Scientist: The target is the TrbM protein from Halomonadaceae: MRFFILIAGLFAAPFAMGQDLPRYDPEAYCQADTDSNSLYNLCIDDEQHYYDALRQRWSDVPADIKRYCIDDNQAGTGRPSYSMLELCISDEVDAAENESSFSFD

The starting antibody Fv, with each chain numbered sequentially, is: VH: EVKLQESGPSLVKPSQTLSLTCSVTGDALKFFSWSWIRQFPGNRLEYMGFVHYNGRTRYNPSLKSRISITRDTSKNQYYLDLNSVTTEDTAVYYCANFMLSYWGQGTTVTVSS VL: DIELTQSPATLSVTPGNSVSISCRASQSLEQVDGTDWLFWYQQKSHESPRLLIKYANELMSGIPSRFSGSGSGTDFTLSINSVETEDLAVYFCQQSLTKLWTFGGGTKLEIK

Computed backbone of the complex, before any changes:
């Protein structure tokens, strides 16, 4: 008689911390569709500012907002960028802080 | 290279909407945000807000009920609308890039009856 | 909101002398990496502002080396060594740390 031994899987409780700040490629992003060195440098400088702003606040962003904005950024028609991520994060955090209400009166 | 130029009326009556245009020249503008800044008599500078090429905006909270910054990406033009103006809105209005390293020449707007 | 207080409001100098302009922030402008998000601008009469210094101490390309920035946290200084007559302008500090970017009130540099 053959016995199947059920090995109980080890499930760690999921952490509610959300995703880490993604590693994008701002050089590839800024190189797309331009031959201008001055515009490339301007794009890189902007991306650096957005990345640094995201690094400053990332631990304070709610996990559901992180997930939403990362997914939104990846669903775009081009390369993901720190500018697009930060703009989404800021809008979603502001919306969460300024909750709207509906009423049937 | 990026060049910016403001245009619009120099005189607006109280209670009307101030409407200005920033014309931007340069390739690959889809990456960028464009800012509006104003300078009052007496030199005080006030950051008003920005719009990104994708249409997302950020506004100075003191202006949020009156301000709208929009874009027409087909024309590389960015627009400031400020509703319900008073004489306190008299200023030189500038457009600039996101990091405020490139500025337009500025346009003077006087609000007077 | 972060308030930036500049001093003095007006400064008179003889060409060849050196000056310092102070900017004090109501909160620290330091990011987690130690970088201070404080910027300095020059505005000459009838011109738009010109960015001189980014991140408190990084001189912009094309700005003369007699300009320098220093300080950290809440206290920042713009220094001009050996002032020249073309340095006649108003100087502003600006912060971009918070959602609302703010400017100092300006310091008018006059040439004697």
């Amino acid at each position: 008689m053959r016995f199947f031994i059920l090995i109980a899987g080890l499930f760690a409780a999921p952490f509610a911390m959300g995703q880490d700040l993604p590693r994008y490629d701002p050089e590839a992003y800024c190189q797309a569709d331009t031959d201008s060195n001055s515009l490339y440098n301007l794009c890189i400088d902007d991306e650096q500012h957005y990345y640094d702003a995201l690094r400053q606040r990332w631990s304070d962003v709610p996990a559901d907002i992180k997930r939403y904005c990362i997914d939104d950024n990846q669903a775009g028609t081009g390369r993901p960028s720190y500018s697009m991520l930060e703009l989404c994060i800021s809008d979603e955090v502001d919306a969460a802080e300024n909750e709207s209400s509906f009423s049937f009166d | 290279e990026v060049k910016l130029q403001e245009s619009g009326p120099s005189l607006v009556k109280p209670s009307q909407t101030l409407s200005l245009t920033c014309s931007v020249t340069g390739d690959a503008l889809k990456f960028f945000s464009w800012s509006w800044i104003r300078q009052f008599p007496g030199n005080r500078l006030e950051y008003m807000g920005f719009v990104h090429y994708n249409g997302r905006t950020r506004y100075n909270p003191s202006l949020k009920s009156r301000i709208s910054i929009t874009r027409d990406t087909s024309k590389n033009q960015y627009y400031l609308d400020l509703n319900s103006v008073t004489t306190e809105d008299t200023a030189v209005y500038y457009c600039a890039n996101f990091m405020l390293s490139y500025w337009g020449q500025g346009t003077t707007v006087t609000v007077s009856s | 909101d972060i308030e930036l207080t500049q001093s003095p409001a007006t400064l008179s100098v003889t060409p060849g002398n050196s000056v310092s302009i102070s900017c004090r922030a109501s909160q620290s402008l330091e990011q987690v990496d130690g970088t201070d998000w404080l910027f300095w601008y020059q505005q000459k009469s009838h011109e738009s502002p010109r960015l001189l210094i980014k991140y408190a101490n990084e001189l912009m390309s094309g700005i003369p080396s007699r300009f320098s920035g220093s300080g950290s946290g809440t206290d920042f200084t713009l220094s001009i060594n050996s002032v020249e007559t073309e340095d006649l302008a108003v100087y502003f500090c600006q912060q971009s740390l918070t959602k609302l970017w703010t400017f100092g009130g300006g310091t008018k540099l006059e040439i004697k």

Colleague: All structures and outcomes here are computed predictions, with no binding measurements behind them.

Scientist: Heavy Arg56 rests against target Leu87 and Cys88 and forms a salt bridge with Asp91. How would you characterise heavy R56K?

Colleague: Greatly impaired binding is predicted, so the starting design stays. Lysine keeps target Leu87 but loses Cys88 and the salt bridge. Charge alone seems insufficient without arginine's reach and broad guanidinium group.

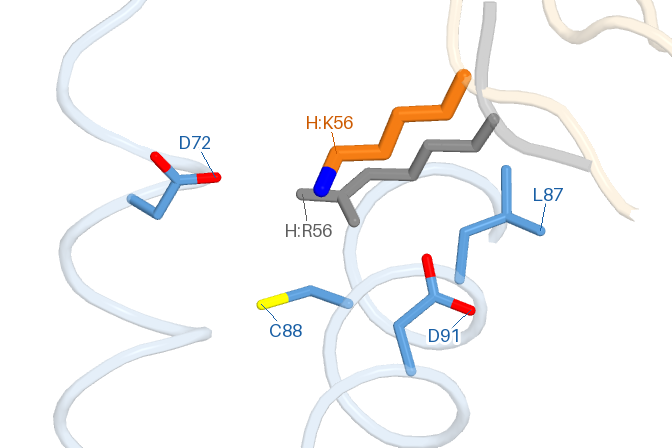
Heavy R56K, with the old side chain gray, the new one orange, and target Leu87, Cys88 and Asp91 blue. Only one of the repeated predictions is pictured each time, with dashes for its possible hydrogen bonds; some don't hold up in repeat predictions, and the text doesn't count them.

Scientist: Heavy Phe31 touches target Tyr29, Cys30 and Cys43, light Val32 meets target Gln56, and light Leu97 has no stable partner. What's the outcome of heavy F31H with light V32I and L97F?

Colleague: A predicted improvement, making this the best design so far. The histidine hydrogen-bonds to target Tyr29 and the Ala32 backbone, the isoleucine adds target Arg55, and the phenylalanine grazes Gln56. The new hydrogen bonds may help, but no mutation can take sole credit.

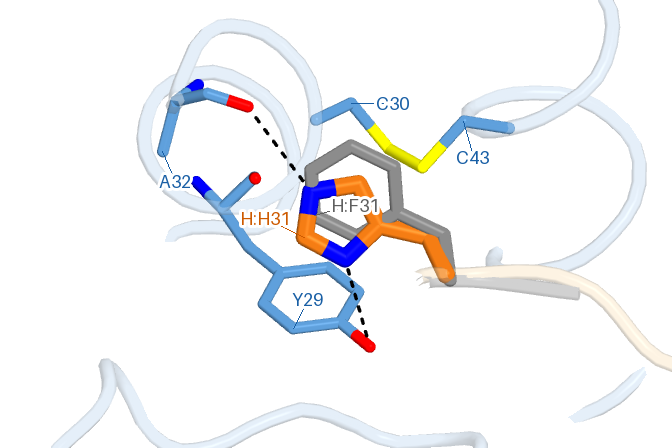
Heavy F31H beside target Tyr29, Cys30, Ala32 and Cys43.

Scientist: Heavy His52 lies against target Leu87, and light Gln31 against target Gln56. What happens when the binder carries heavy H52L and light Q31N?

Colleague: Predicted binding deteriorates sharply, and both are discarded. The mutant cannot be placed reliably on the target, so contacts offer no explanation.

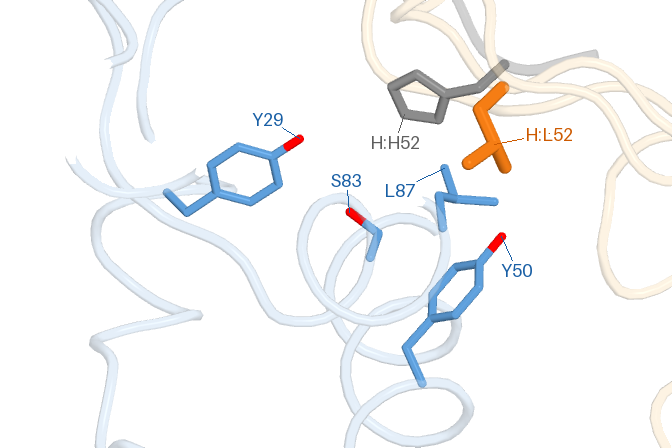
Heavy H52L overlaid on the earlier pose, near target Tyr50, Ser83 and Leu87.

Scientist: Heavy Asn54 just brushes target Met84 and Leu87. How's binding affected by heavy N54D?

Colleague: Negatively, in the prediction, so asparagine stays. Aspartate only skims target Met84. That small change explains little, though extra negative charge may suit this acidic target poorly.

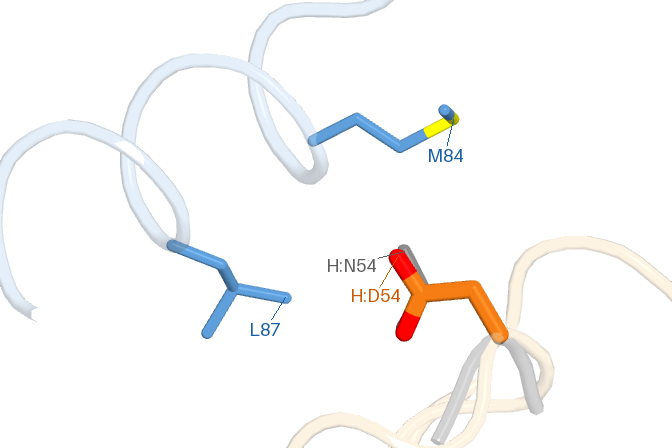
Heavy N54D beside target Met84 and Leu87.

Scientist: Heavy Phe32 covers Leu39, Leu42 and Cys43 on a target helix. Characterise the outcome of heavy F32N.

Colleague: Weaker predicted binding, so it is dropped. Asparagine retains only target Cys43, and a small polar group probably covers this hydrophobic patch badly.

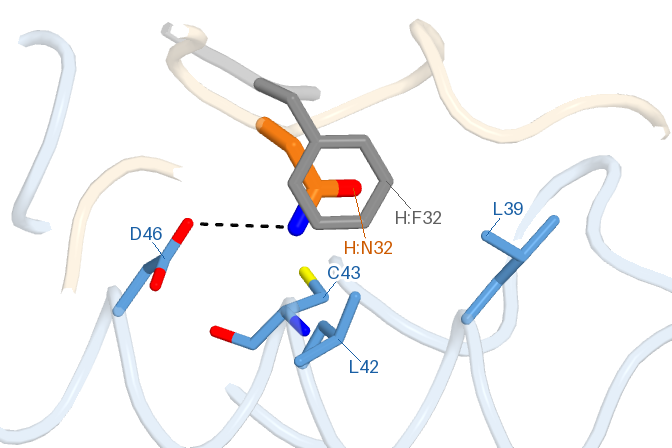
Heavy F32N beside target Leu39, Leu42 and Cys43.

Scientist: Heavy Phe32 still occupies that patch, while light Asp33 sits near the similarly charged target Asp52. What comes of heavy F32L with light D33G?

Colleague: A gain in modelled binding, and this becomes the best design so far. Leucine holds target Leu42 and Cys43, glycine grazes target Arg55, and light Trp101 now meets target His49. Plausibly leucine preserves hydrophobic cover while glycine removes repulsion, though neither is tested alone.

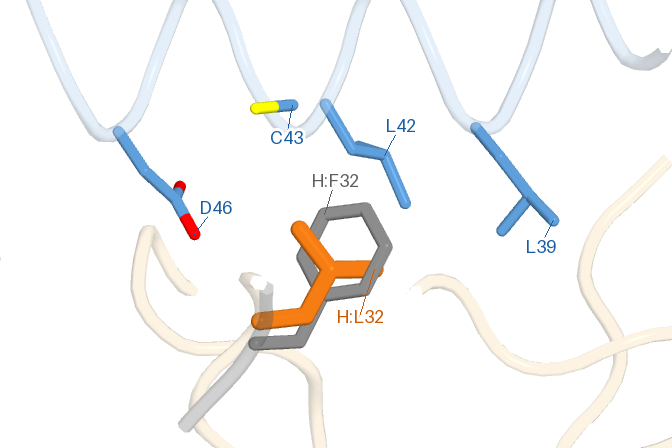
Heavy F32L beside target Leu39, Leu42 and Cys43.

Scientist: Light Ile32 contacts target Arg55 and Gln56, and light Phe97 also leans on that glutamine. What happens with light I32L and F97L?

Colleague: Binding is expected to stay about level, and neither is adopted. Light Leu32 keeps target Arg55 and a backbone hydrogen bond to Gln56. Both positions stop packing against Gln56, suggesting that this packing matters little.

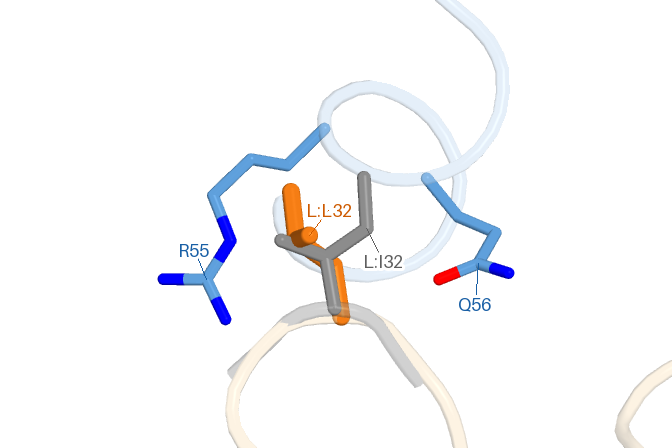
Light I32L beside target Arg55 and Gln56.

Scientist: Heavy Leu29, in CDR-H1, touches target Leu39. How does heavy L29F affect binding?

Colleague: Positively, by prediction, and this is now the best design so far. Phenylalanine keeps target Leu39 and adds Asp33, Thr34 and Cys43. The larger ring appears to bridge the target's loop and neighbouring helix.

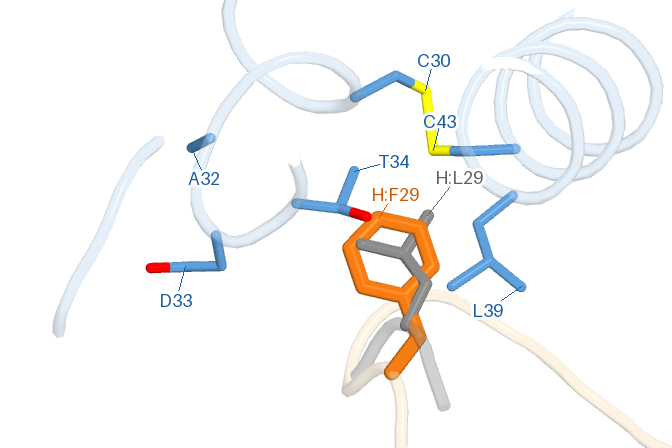
Heavy L29F beside target Asp33, Thr34, Leu39 and Cys43.

Scientist: Light Trp37 lies across target His49, Asp52 and Ala53. How would you characterise light W37Y?

Colleague: Essentially unchanged predicted binding, so tryptophan stays. Tyrosine loses target Ala53 but hydrogen-bonds to Asp52, perhaps an even trade.

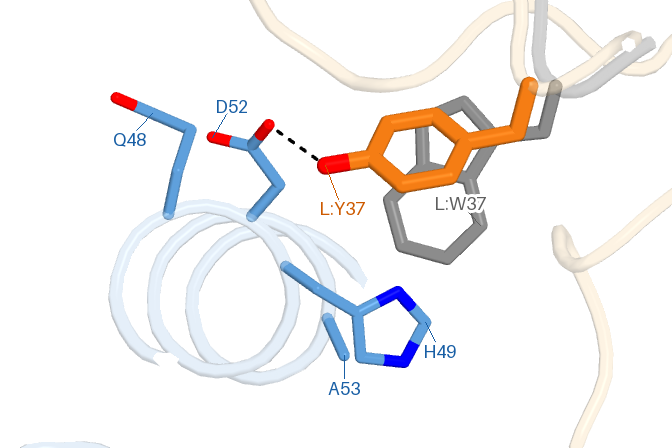
Light W37Y beside target His49, Asp52 and Ala53.

Scientist: Heavy His31 hydrogen-bonds to target Tyr29 and touches Cys43, while heavy Tyr102 meets target Leu42. What's the outcome of heavy H31V with Y102M?

Colleague: A large predicted reduction, so the pair is rejected. Both replacements keep their packing partners, but valine's side chain cannot hydrogen-bond, and neighbouring heavy Lys30 loses its salt bridge to target Asp33. Those polar losses may be responsible, although the methionine could contribute.

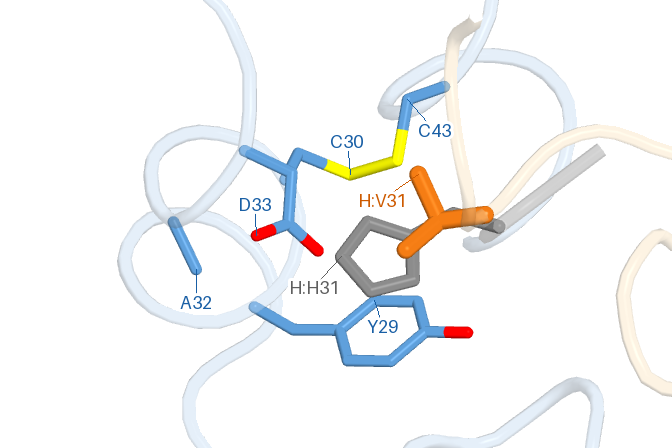
Heavy H31V beside target Tyr29, Asp33 and Cys43.

Scientist: Heavy Arg56 pairs with target Asp91, light Ile32 contacts target Arg55 and Gln56, and light Trp101 touches target His49. What happens with heavy R56D plus light I32L and W101Y?

Colleague: Modelled binding falls steeply, and none is kept. No dependable bound arrangement emerges. Placing aspartate near target Asp91 is a reasonable suspect, since it would turn attraction into repulsion.

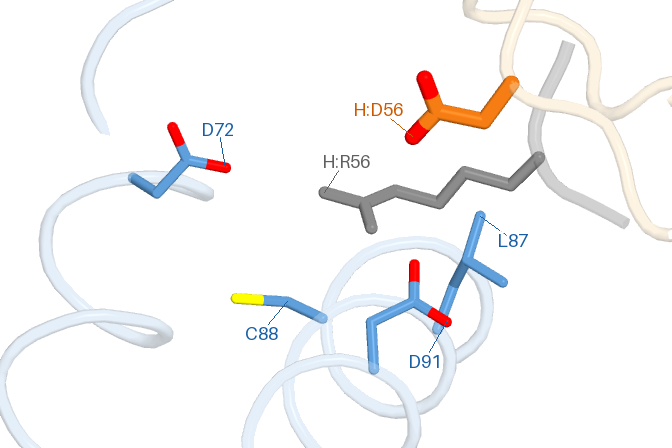
Heavy R56D beside target Leu87, Cys88 and Asp91.

Scientist: Light Gln31 skims target Asp52 and Gln56, and light Trp101 rests on target His49. How's binding affected by light Q31T and W101F?

Colleague: Hardly at all in the prediction, so the best design so far stands. Threonine grazes target Gln56 and phenylalanine still meets His49, where a smaller ring apparently suffices.

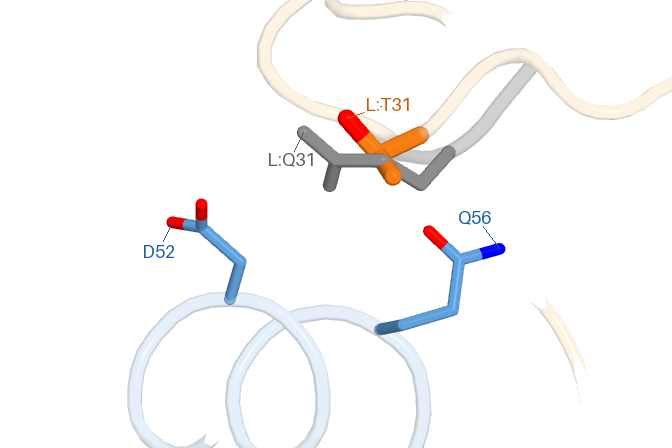
Light Q31T beside target Asp52 and Gln56.

Scientist: Heavy Phe98 contacts target Asp46, His49 and Tyr50, and light Trp37 covers target His49, Asp52 and Ala53. Characterise heavy F98M with light W37Q.

Colleague: Much the same computed binding, and neither carries forward. Methionine keeps the ring's partners, glutamine only brushes target His49 and Asp52, and heavy Met99 gains target Asp45. Neither aromatic ring seems indispensable.

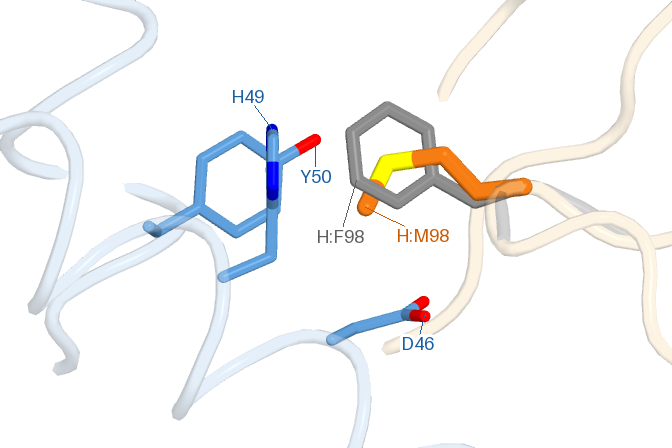
Heavy F98M beside target Asp46, His49 and Tyr50.

Scientist: Heavy Phe29 spans the target's loop and helix, heavy Leu32 touches target Leu42 and Cys43, and heavy Ser33 grazes target Asp46 and Tyr50. What's the outcome of heavy F29I, L32H and S33Q?

Colleague: A large drop in predicted binding, so all are set aside. Histidine hydrogen-bonds to the target Leu39 backbone and glutamine to Tyr50, but isoleucine finds no lasting contact, and heavy His31 loses some of its contacts. The new bonds apparently cannot offset those losses.

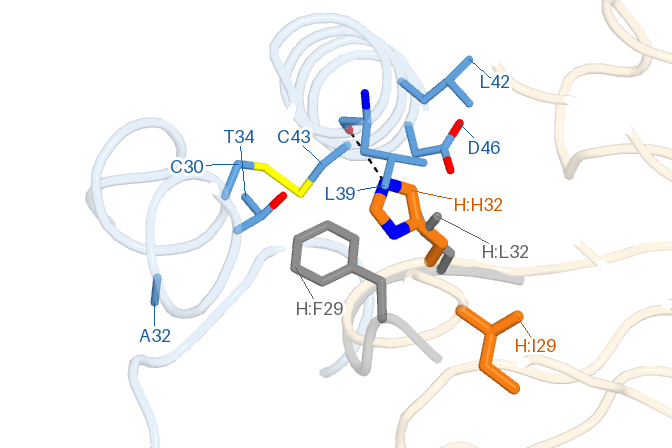
Heavy L32H and F29I beside target Thr34, Leu39, Leu42 and Cys43.

Scientist: Heavy Phe29 touches target Asp33, Thr34, Leu39 and Cys43, and heavy His52 meets target Leu87. What happens with heavy F29Y and H52L?

Colleague: Binding is predicted to deteriorate greatly, and neither is retained. The complex is too uncertain to read contacts from. Both mutants carrying heavy H52L behave this way, which casts suspicion on it without clearing the tyrosine.

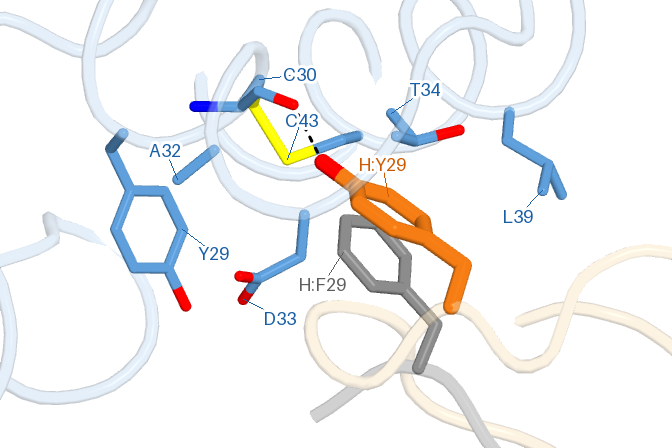
Heavy F29Y beside target Asp33, Thr34, Leu39 and Cys43.

Scientist: Heavy Phe29 has those same partners, and light Gly33 just reaches target Arg55. How's binding affected by heavy F29N with light G33Y?

Colleague: Very negatively, as modelled, so both are dropped. Asparagine keeps only target Leu39. Tyrosine settles against target Arg55, but light Ile32 loses that contact. Removing the bridging ring is a plausible cause, though it isn't isolated here.

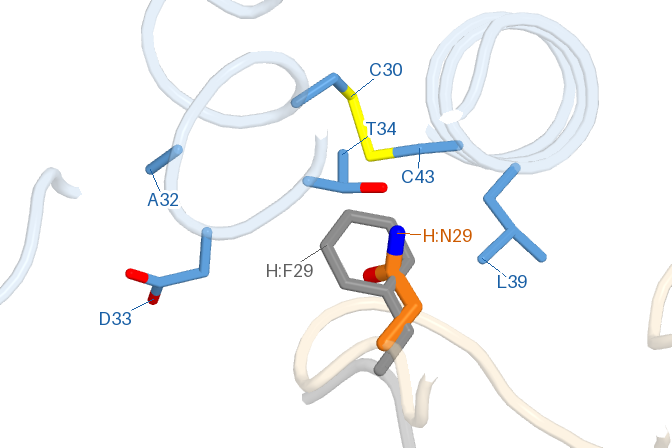
Heavy F29N beside target Asp33, Thr34, Leu39 and Cys43.

Scientist: Next to the bridging heavy Phe29, heavy Lys30 pairs with target Asp33, and heavy His31 hydrogen-bonds to target Tyr29. How would you characterise heavy F29S, K30R and H31P?

Colleague: Impaired binding is expected, so the best design so far stands. Serine scarcely reaches target Asp33, arginine lies against Thr34 and Leu39 without the salt bridge, and proline touches Tyr29 and Cys43 without hydrogen bonds. Arginine's new packing may compensate only partly.

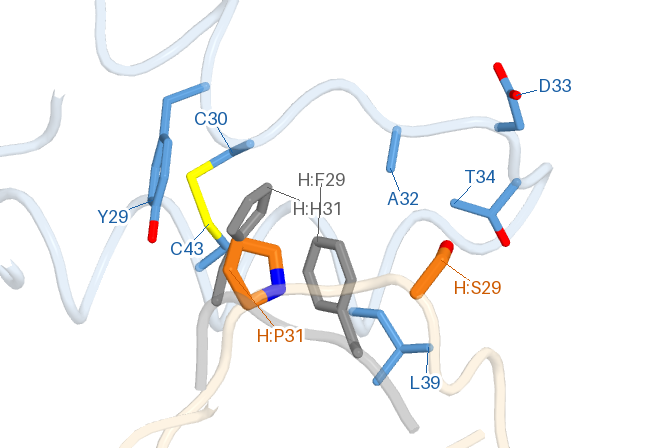
Heavy H31P and F29S beside target Tyr29, Asp33, Leu39 and Cys43.

Scientist: Heavy Leu32 contacts target Leu42 and Cys43, heavy Phe50 meets target Leu87, and heavy Phe98 covers target Asp46, His49 and Tyr50. What comes of heavy L32G, F50H and F98K?

Colleague: A severe predicted reduction, and the mutant is rejected. Its placement is unreliable, so the new contacts are unknown. Stripping hydrophobic side chains from several patches at once probably costs too much.

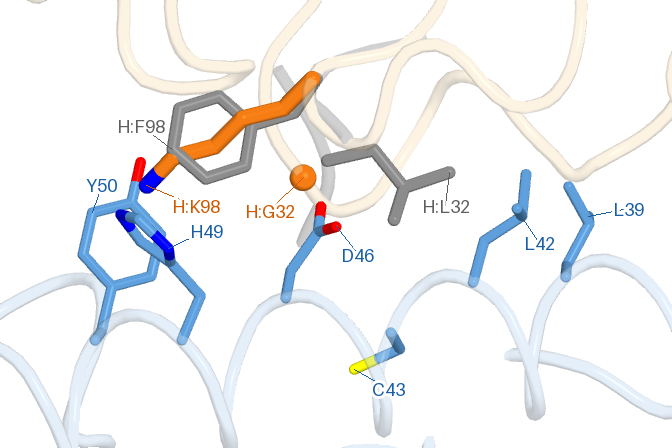
Heavy F98K and L32G overlaid on the earlier pose, near target Leu42, Cys43, His49 and Tyr50.

Scientist: Which design is best overall?

Colleague: The one carrying heavy L29F, F31H and F32L with light V32I, D33G and L97F. It is predicted to bind far better than the start, with a confidently modelled interface: VH: EVKLQESGPSLVKPSQTLSLTCSVTGDAFKHLSWSWIRQFPGNRLEYMGFVHYNGRTRYNPSLKSRISITRDTSKNQYYLDLNSVTTEDTAVYYCANFMLSYWGQGTTVTVSS VL: DIELTQSPATLSVTPGNSVSISCRASQSLEQIGGTDWLFWYQQKSHESPRLLIKYANELMSGIPSRFSGSGSGTDFTLSINSVETEDLAVYFCQQSFTKLWTFGGGTKLEIK

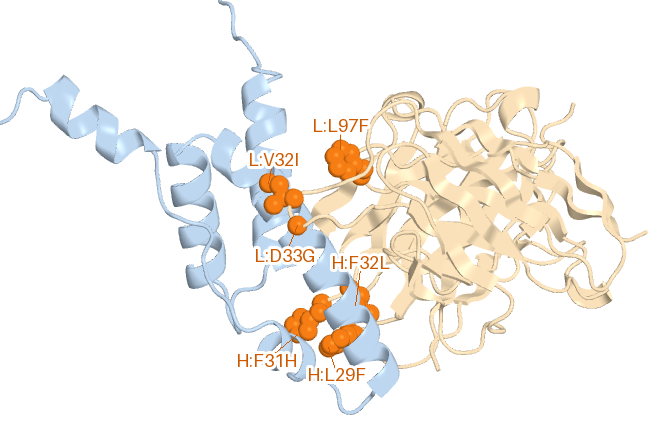
The whole final complex, with the target pale blue, the binder pale orange, and side chains that differ from the start as orange spheres.

Scientist: What does this target want from a binder?

Colleague: In the heavy chain, the predictions favor phenylalanine at 29 to span the target's loop and helix, and arginine at 56 to pair with target Asp91. Single mutations support both. They also favor a hydrophobic residue at heavy 32 against target Leu42 and Cys43. Less directly, they support heavy Lys30 for target Asp33, heavy His31 for hydrogen bonds to target Tyr29, and heavy His52 beside target Leu87.

Around target His49, heavy 98 and light 37 and 101 appear more tolerant. The favored light chain has a branched hydrophobic residue at 32 by target Arg55 and Gln56, and glycine instead of an acid at 33. The predictions argue against adding acidic residues to CDR-H2, putting small polar side chains at heavy 29 or 32, and giving up several hydrophobic contacts together.